# Nanobody variants against the antitoxin HipB

The target is HipB, a type II toxin-antitoxin system antitoxin from Gammaproteobacteria.

Target sequence: MIYSPKQLANQLLLIRTKNNWTQQDIAAKAGVKQATISNFENDPERCQLQTVFKIMQALQVHMQVSDTALNTMSDEDSW

Starting nanobody, numbered sequentially like the target: QVQLVESGGGLVQPGGSLRLSCAASGFTISNYIINWYRQVPGQGLEWVTSIYTDGDADYADSVKGRFTVSRDNPKSTVSLQMNSLKPEDTGVYYCMALSAGNKAADHWGQGTQVTVSS

All structures and binding effects here are computed predictions, and none has been measured.

## D54Y

If the binder takes on D54Y, its engagement with the target will likely be severely impaired. Asp54 in CDR2 forms a salt bridge with target Lys6, and with tyrosine there, the complex can no longer be modelled reliably. Trading a small carboxylate for a bulky neutral ring presumably costs a charge pairing that helps position the loop, even though binder Asp56 also reaches that lysine. The starting design remains the incumbent, the best so far.

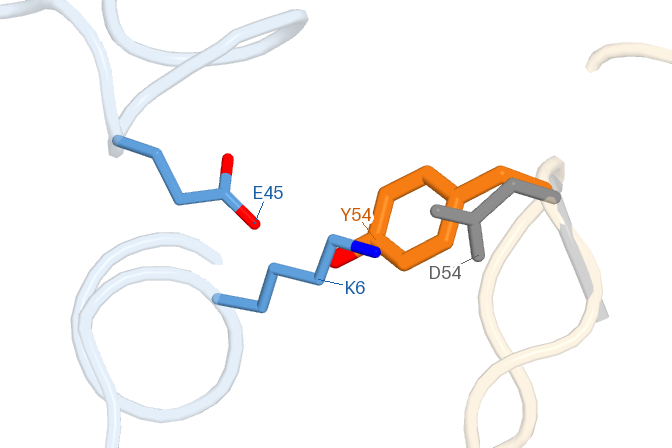
D54Y overlaid on the earlier pose near target Lys6 and Glu45, with the old side chain gray, the new one orange and target residues blue. The close-ups each come from a single predicted structure, whose polar contacts are dashed; only those that persist from model to model count as bonds in the text.

## D58S + L98I

D58S + L98I appears highly detrimental to predicted binding. In the incumbent, CDR2 Asp58 hydrogen-bonds to target Ser4, while CDR3 Leu98 rests against target Leu13, Leu14 and Thr17. The variant has no dependable binding position. Serine is shorter than aspartate and uncharged, and isoleucine branches closer to the backbone than leucine, so either could disturb the fit. Neither is kept.

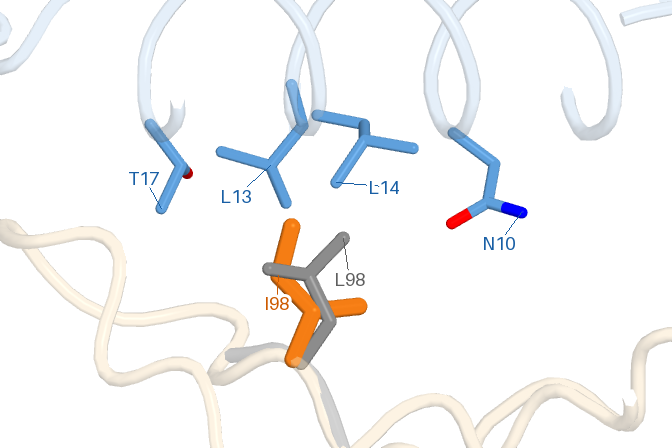
L98I overlaid on the earlier pose, with target Asn10, Leu13, Leu14 and Thr17.

## Y52Q

The Y52Q replacement is predicted to compromise affinity badly. Tyr52 in CDR2 lies against target Lys6 and hydrogen-bonds to the backbone of target Gln7. With glutamine, the placement of the nanobody becomes uncertain. Glutamine can make hydrogen bonds too, but it probably lacks the flat surface and rigid reach that let tyrosine do both jobs. Tyr52 stays.

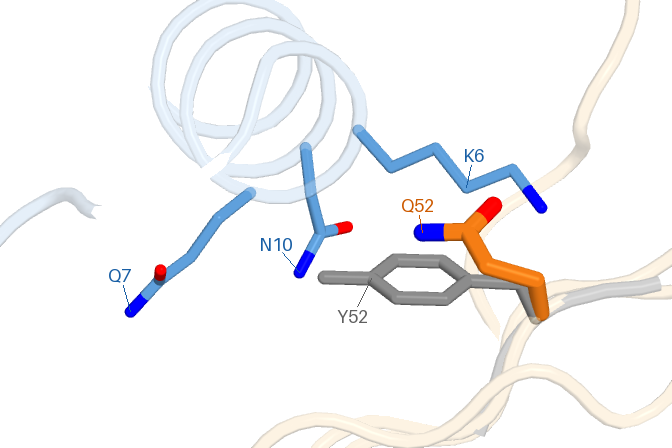
Y52Q superimposed on the earlier pose beside target Lys6, Gln7 and Asn10.

## Y52P + D58W

The expected outcome of Y52P + D58W for target engagement is a large loss. These CDR2 replacements remove the tyrosine that meets target Lys6 and Gln7 and the aspartate that bonds to target Ser4, and no convincing complex emerges. Proline restricts the backbone and has no hydroxyl, while tryptophan puts a large ring at a small polar contact. Either might be enough, and both are dropped.

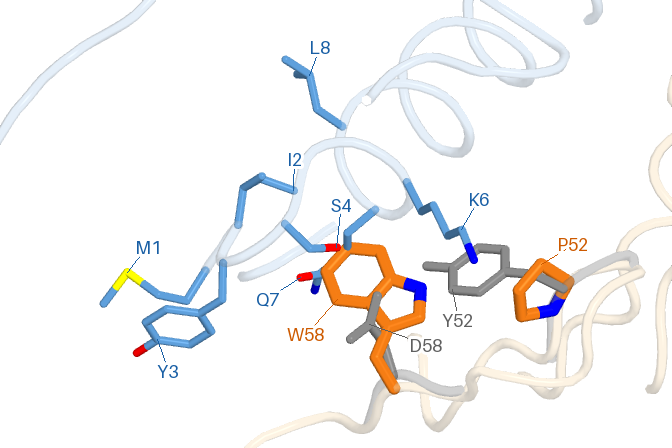
Y52P + D58W placed on the earlier pose, with target N-terminal residues including Ser4, Lys6 and Gln7.

## L98I + A100P

Here's my read on L98I + A100P: probably a gain in predicted affinity. Both sit in CDR3. Ile98 keeps the contacts with target Leu13 and Thr17, though it lacks the one with Leu14 in this model. Ala100 only grazes target Leu13, Glu41 and Asn42, whereas Pro100 sits firmly against them.

Proline may fill that space while stiffening the loop, but the credit belongs to the pair. Isoleucine is evidently acceptable alongside it, which shifts suspicion for the D58S + L98I result toward losing Asp58, without proving it. This variant becomes the incumbent.

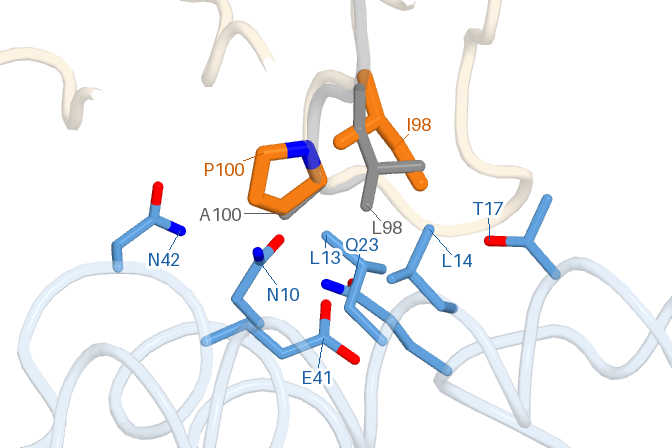
L98I + A100P among target residues including Leu13, Leu14, Thr17, Glu41 and Asn42.

## T53R

If the binder takes on T53R, its engagement with the target will likely be enhanced. Thr53 in CDR2 makes no consistent contact with HipB, but Arg53 hydrogen-bonds to target Asn42. The longer side chain seems to span a gap that threonine cannot, bringing hydrogen-bond donors to a residue that binder Pro100 already touches. Arg53 joins the incumbent.

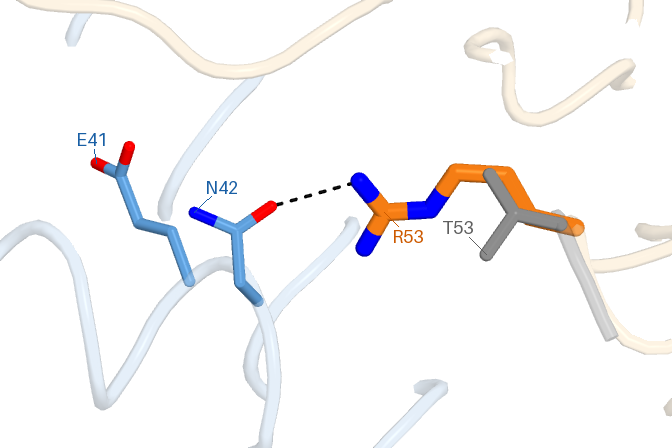
T53R next to target Glu41 and Asn42.

## I33E + K103R

I33E + K103R appears very harmful to modelled binding. Ile33 in CDR1 packs against target Asn10, while Lys103 in CDR3 has no lasting contact with the target. The variant cannot be placed on HipB with any certainty. I suspect the glutamate, because it puts a charge at an existing contact while lysine to arginine is conservative, but this pair cannot settle the question. The incumbent stands.

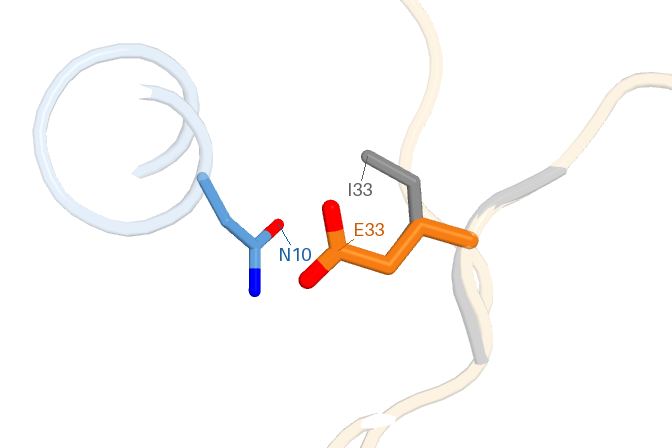
I33E overlaid on the earlier pose at target Asn10.

## I33E

The I33E replacement alone is expected to cut affinity sharply. Again there is no trustworthy model of the complex, so glutamate is sufficient to explain the previous result. Target Asn10, which Ile33 lies against, also hydrogen-bonds to binder Asn35 and Ser50. A carboxylate here may lose its water without finding a positive partner, or disrupt those bonds. Ile33 is retained.

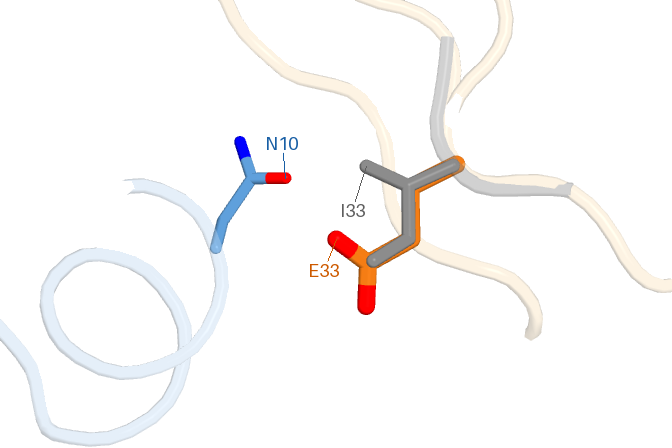
The lone I33E replacement set on the earlier pose beside target Asn10.

## Y52Q with Arg53, Ile98 and Pro100

The predicted outcome of Y52Q in this background is a heavy loss. Tyr52 still contacts target Lys6 and the Gln7 backbone in the incumbent, and glutamine again leaves the binding arrangement unresolved. The improvements elsewhere, including the neighbouring Arg53, apparently cannot make up for the missing ring. The incumbent is unchanged.

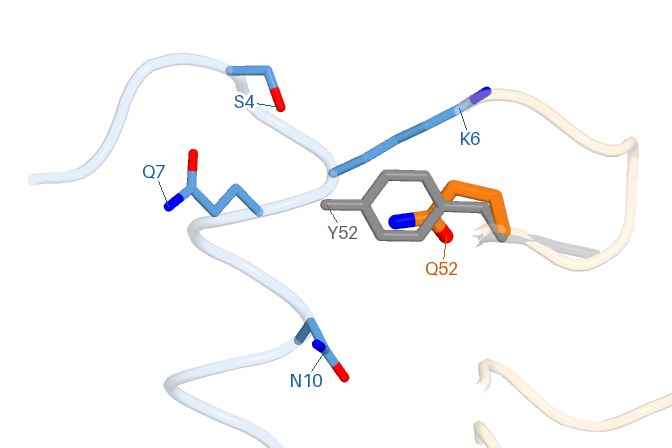
Y52Q overlaid on the earlier pose with target Ser4, Lys6, Gln7 and Asn10.

## I33E + A105S

My read on I33E + A105S is a probable steep drop in predicted affinity. Ala105 in CDR3 does not steadily touch the target, while Ile33 again gives up its place against target Asn10, and no well-defined complex results. Glutamate does this by itself, so all we learn about Ser105 is that it provides no rescue. Neither carries forward.

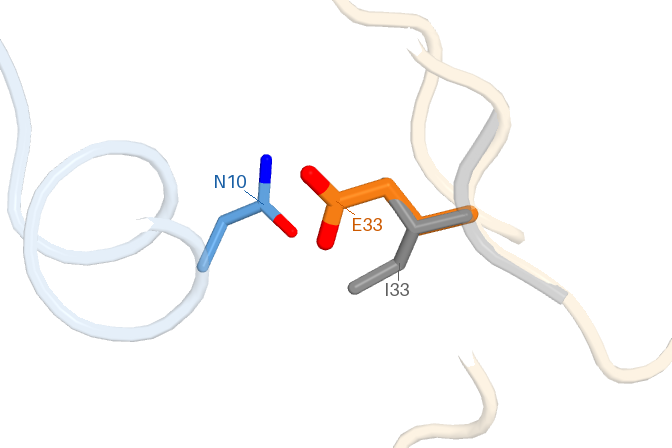
I33E from this pair, superimposed on the earlier pose near target Asn10.

## N102S

If the binder takes on N102S, its engagement with the target will likely be much weaker. Asn102 in CDR3 uses its backbone to hydrogen-bond with target Arg16 and Gln23. It also nestles against target Thr22, and its side chain bonds to Gln34 and the backbones of Gln23 and Gln24.

Ser102 keeps the backbone bond to Arg16 and the backbone-to-backbone bond with Gln23, but loses the rest. Farther away, framework Asp61 loses a hydrogen bond to target Tyr3. Serine's short hydroxyl probably cannot replace an amide that donates and accepts bonds across this polar site. Asn102 stays.

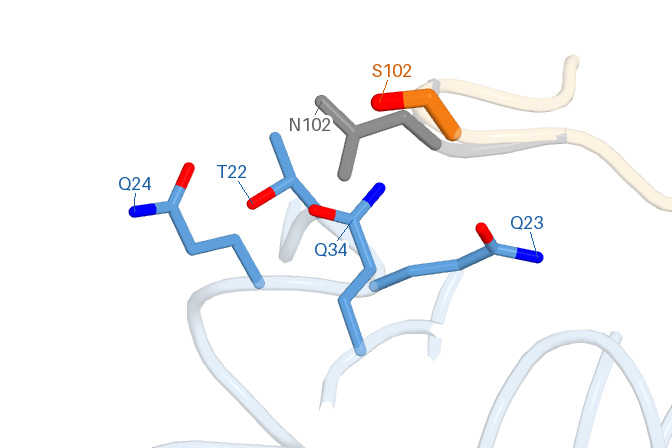
N102S with target Thr22, Gln23, Gln24 and Gln34.

## S99T + D106Y

S99T + D106Y appears beneficial to predicted binding. In CDR3, Ser99 only brushes target Leu13, and Thr99 has no persistent contact. Tyr106 lies against target Thr17, as Asp106 does, and binder Lys103 gains packing against target Thr22.

An aromatic ring may suit threonine's methyl group better than a carboxylate does, and Thr99 could subtly reshape the loop. The contacts explain the gain only partly, and neither replacement is tested alone. Both enter the incumbent.

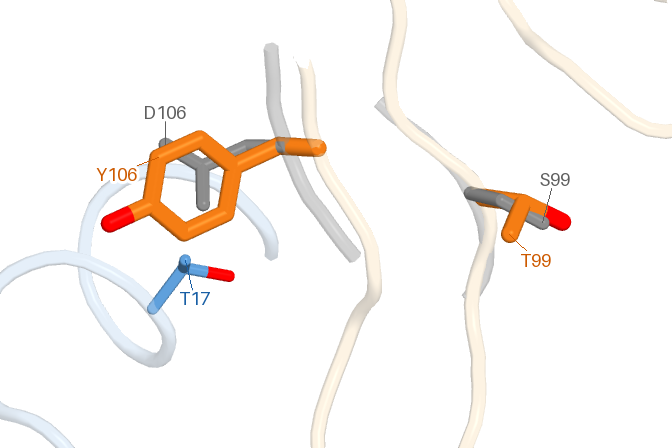
S99T + D106Y with target Thr17.

## P100L

The P100L replacement is predicted to reduce affinity greatly. Leu100 touches target Leu13, Glu41 and Asn42 just as Pro100 does, so the contacts do not explain the drop. Leucine may be too bulky for this partly polar spot, or the loop may miss proline's backbone constraint. Since the starting design accommodates alanine, a compact side chain looks like the safer choice. Pro100 is kept.

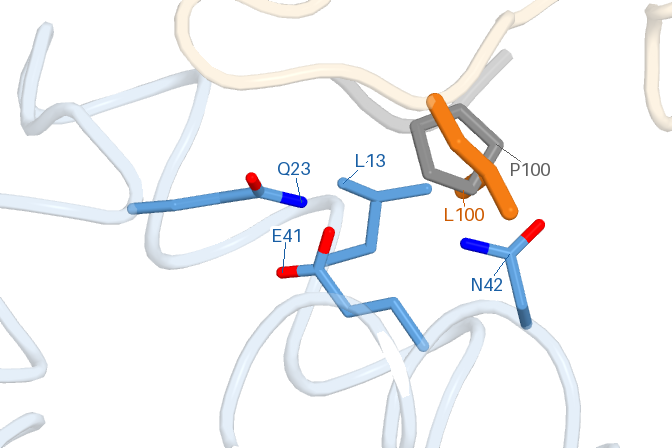
P100L among target Leu13, Gln23, Glu41 and Asn42.

## I33H

The computed outcome of I33H for target engagement is essentially no change. His33 preserves the packing against target Asn10. Binder Tyr52 adds contact with target Gln7 and binder Arg53 adds a hydrogen bond to the target Asn42 backbone, without a net benefit.

Histidine is polar but usually neutral, which suggests that the trouble with glutamate is its negative charge rather than polarity as such. The incumbent keeps Ile33.

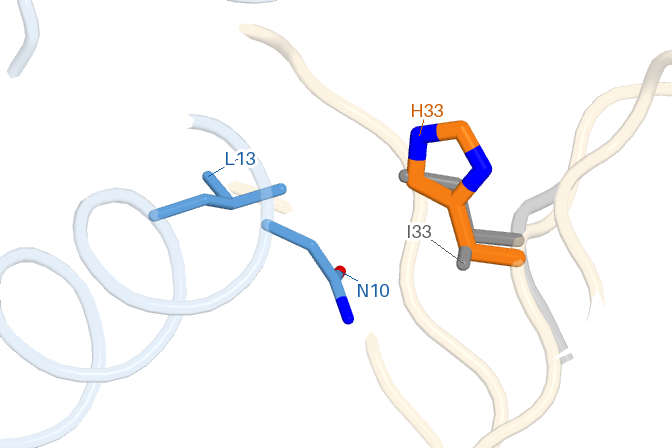
I33H beside target Asn10 and Leu13.

## Y52D + G101S

Here's how I read Y52D + G101S: probably a major loss in predicted affinity. Asp52 forms a salt bridge with target Lys6, but gives up tyrosine's packing against Lys6 and Asn10 and its bond to the Gln7 backbone. In CDR3, Ser101 retains glycine's backbone hydrogen bond to target Arg16 and loses the one to Gln23.

Binder Asp54 and Asp56 already pair with Lys6, so another acid may add little, and serine may disfavor a backbone shape that glycine permits. The loss cannot be assigned to one replacement, though it fits the other results at position 52. Both are discarded.

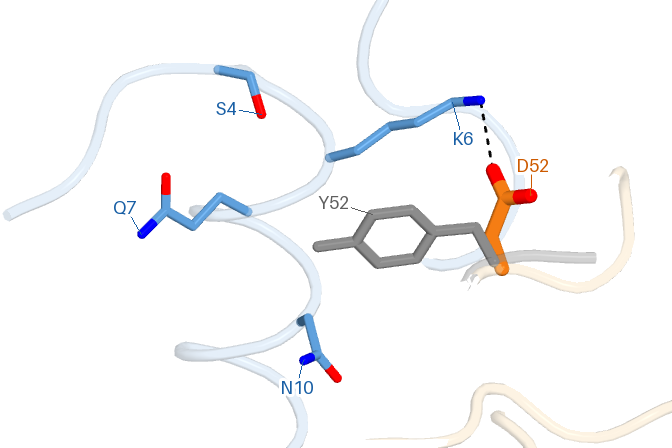
Y52D near target Ser4, Lys6, Gln7 and Asn10.

## M96F

If the binder takes on M96F, its engagement with the target will likely be preserved. Met96 in CDR3 contacts target Leu14, and Phe96 does the same. This hydrophobic spot seems to accept either a flexible chain or an aromatic ring. With no clear advantage, Met96 remains.

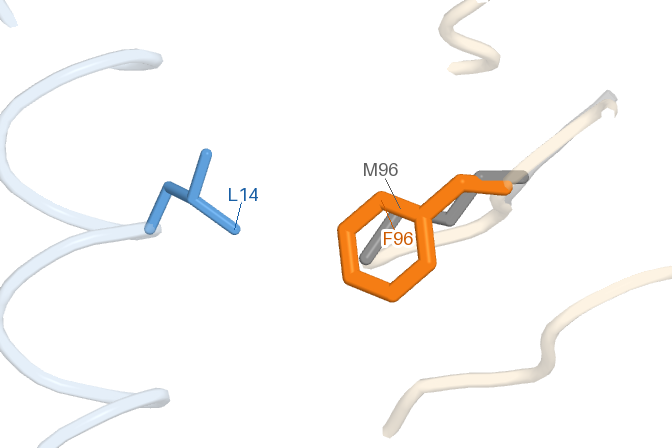
M96F against target Leu14.

## What HipB wants from a binder

The best design overall carries T53R + L98I + S99T + A100P + D106Y. Its interface is modelled with confidence, and its predicted binding is far better than the start's.

Final sequence: QVQLVESGGGLVQPGGSLRLSCAASGFTISNYIINWYRQVPGQGLEWVTSIYRDGDADYADSVKGRFTVSRDNPKSTVSLQMNSLKPEDTGVYYCMAITPGNKAAYHWGQGTQVTVSS

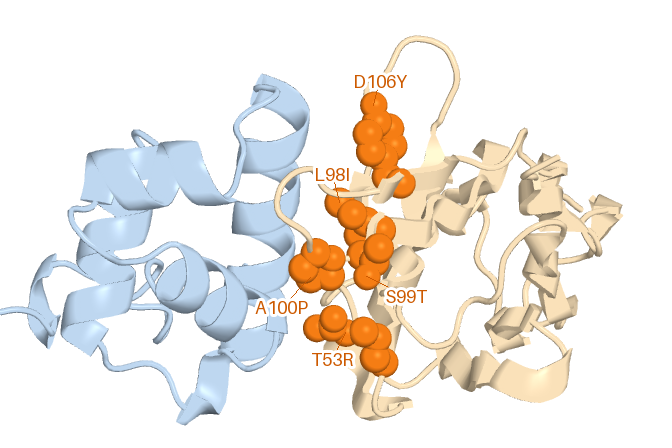
The whole final complex, with HipB pale blue, the nanobody pale orange and the side chains that differ from the start as orange spheres.

Near the target's N-terminus, the predictions favor binder Tyr52 against Lys6, Gln7 and Asn10, with Asp54 and Asp56 pairing with Lys6. Binder Asp58 bonds to target Ser4 and seems worth keeping, although it is never changed alone. Target Asn10 takes hydrogen bonds from binder Asn35 and Ser50, and accepts isoleucine or histidine at binder position 33. Framework Trp47 and Asp61 meet target Gln7 and Tyr3, respectively, and go untested.

Along the helix bearing target Leu13, Leu14 and Thr17, the models favor hydrophobic cover: methionine or phenylalanine at binder position 96, Ile98, which touches Leu14 again in the final model, and Tyr106, introduced together with Thr99. Around target Glu41 and Asn42, they favor a compact Pro100 and the long hydrogen-bond donor Arg53. The polar site around target Arg16, Gln23, Gln24 and Gln34 is served by the backbones of binder Gly101 and Asn102 and by the Asn102 amide.

The predictions argue against glutamate at binder position 33, leucine at 100, serine at 102, and giving up Tyr52 or Asp54.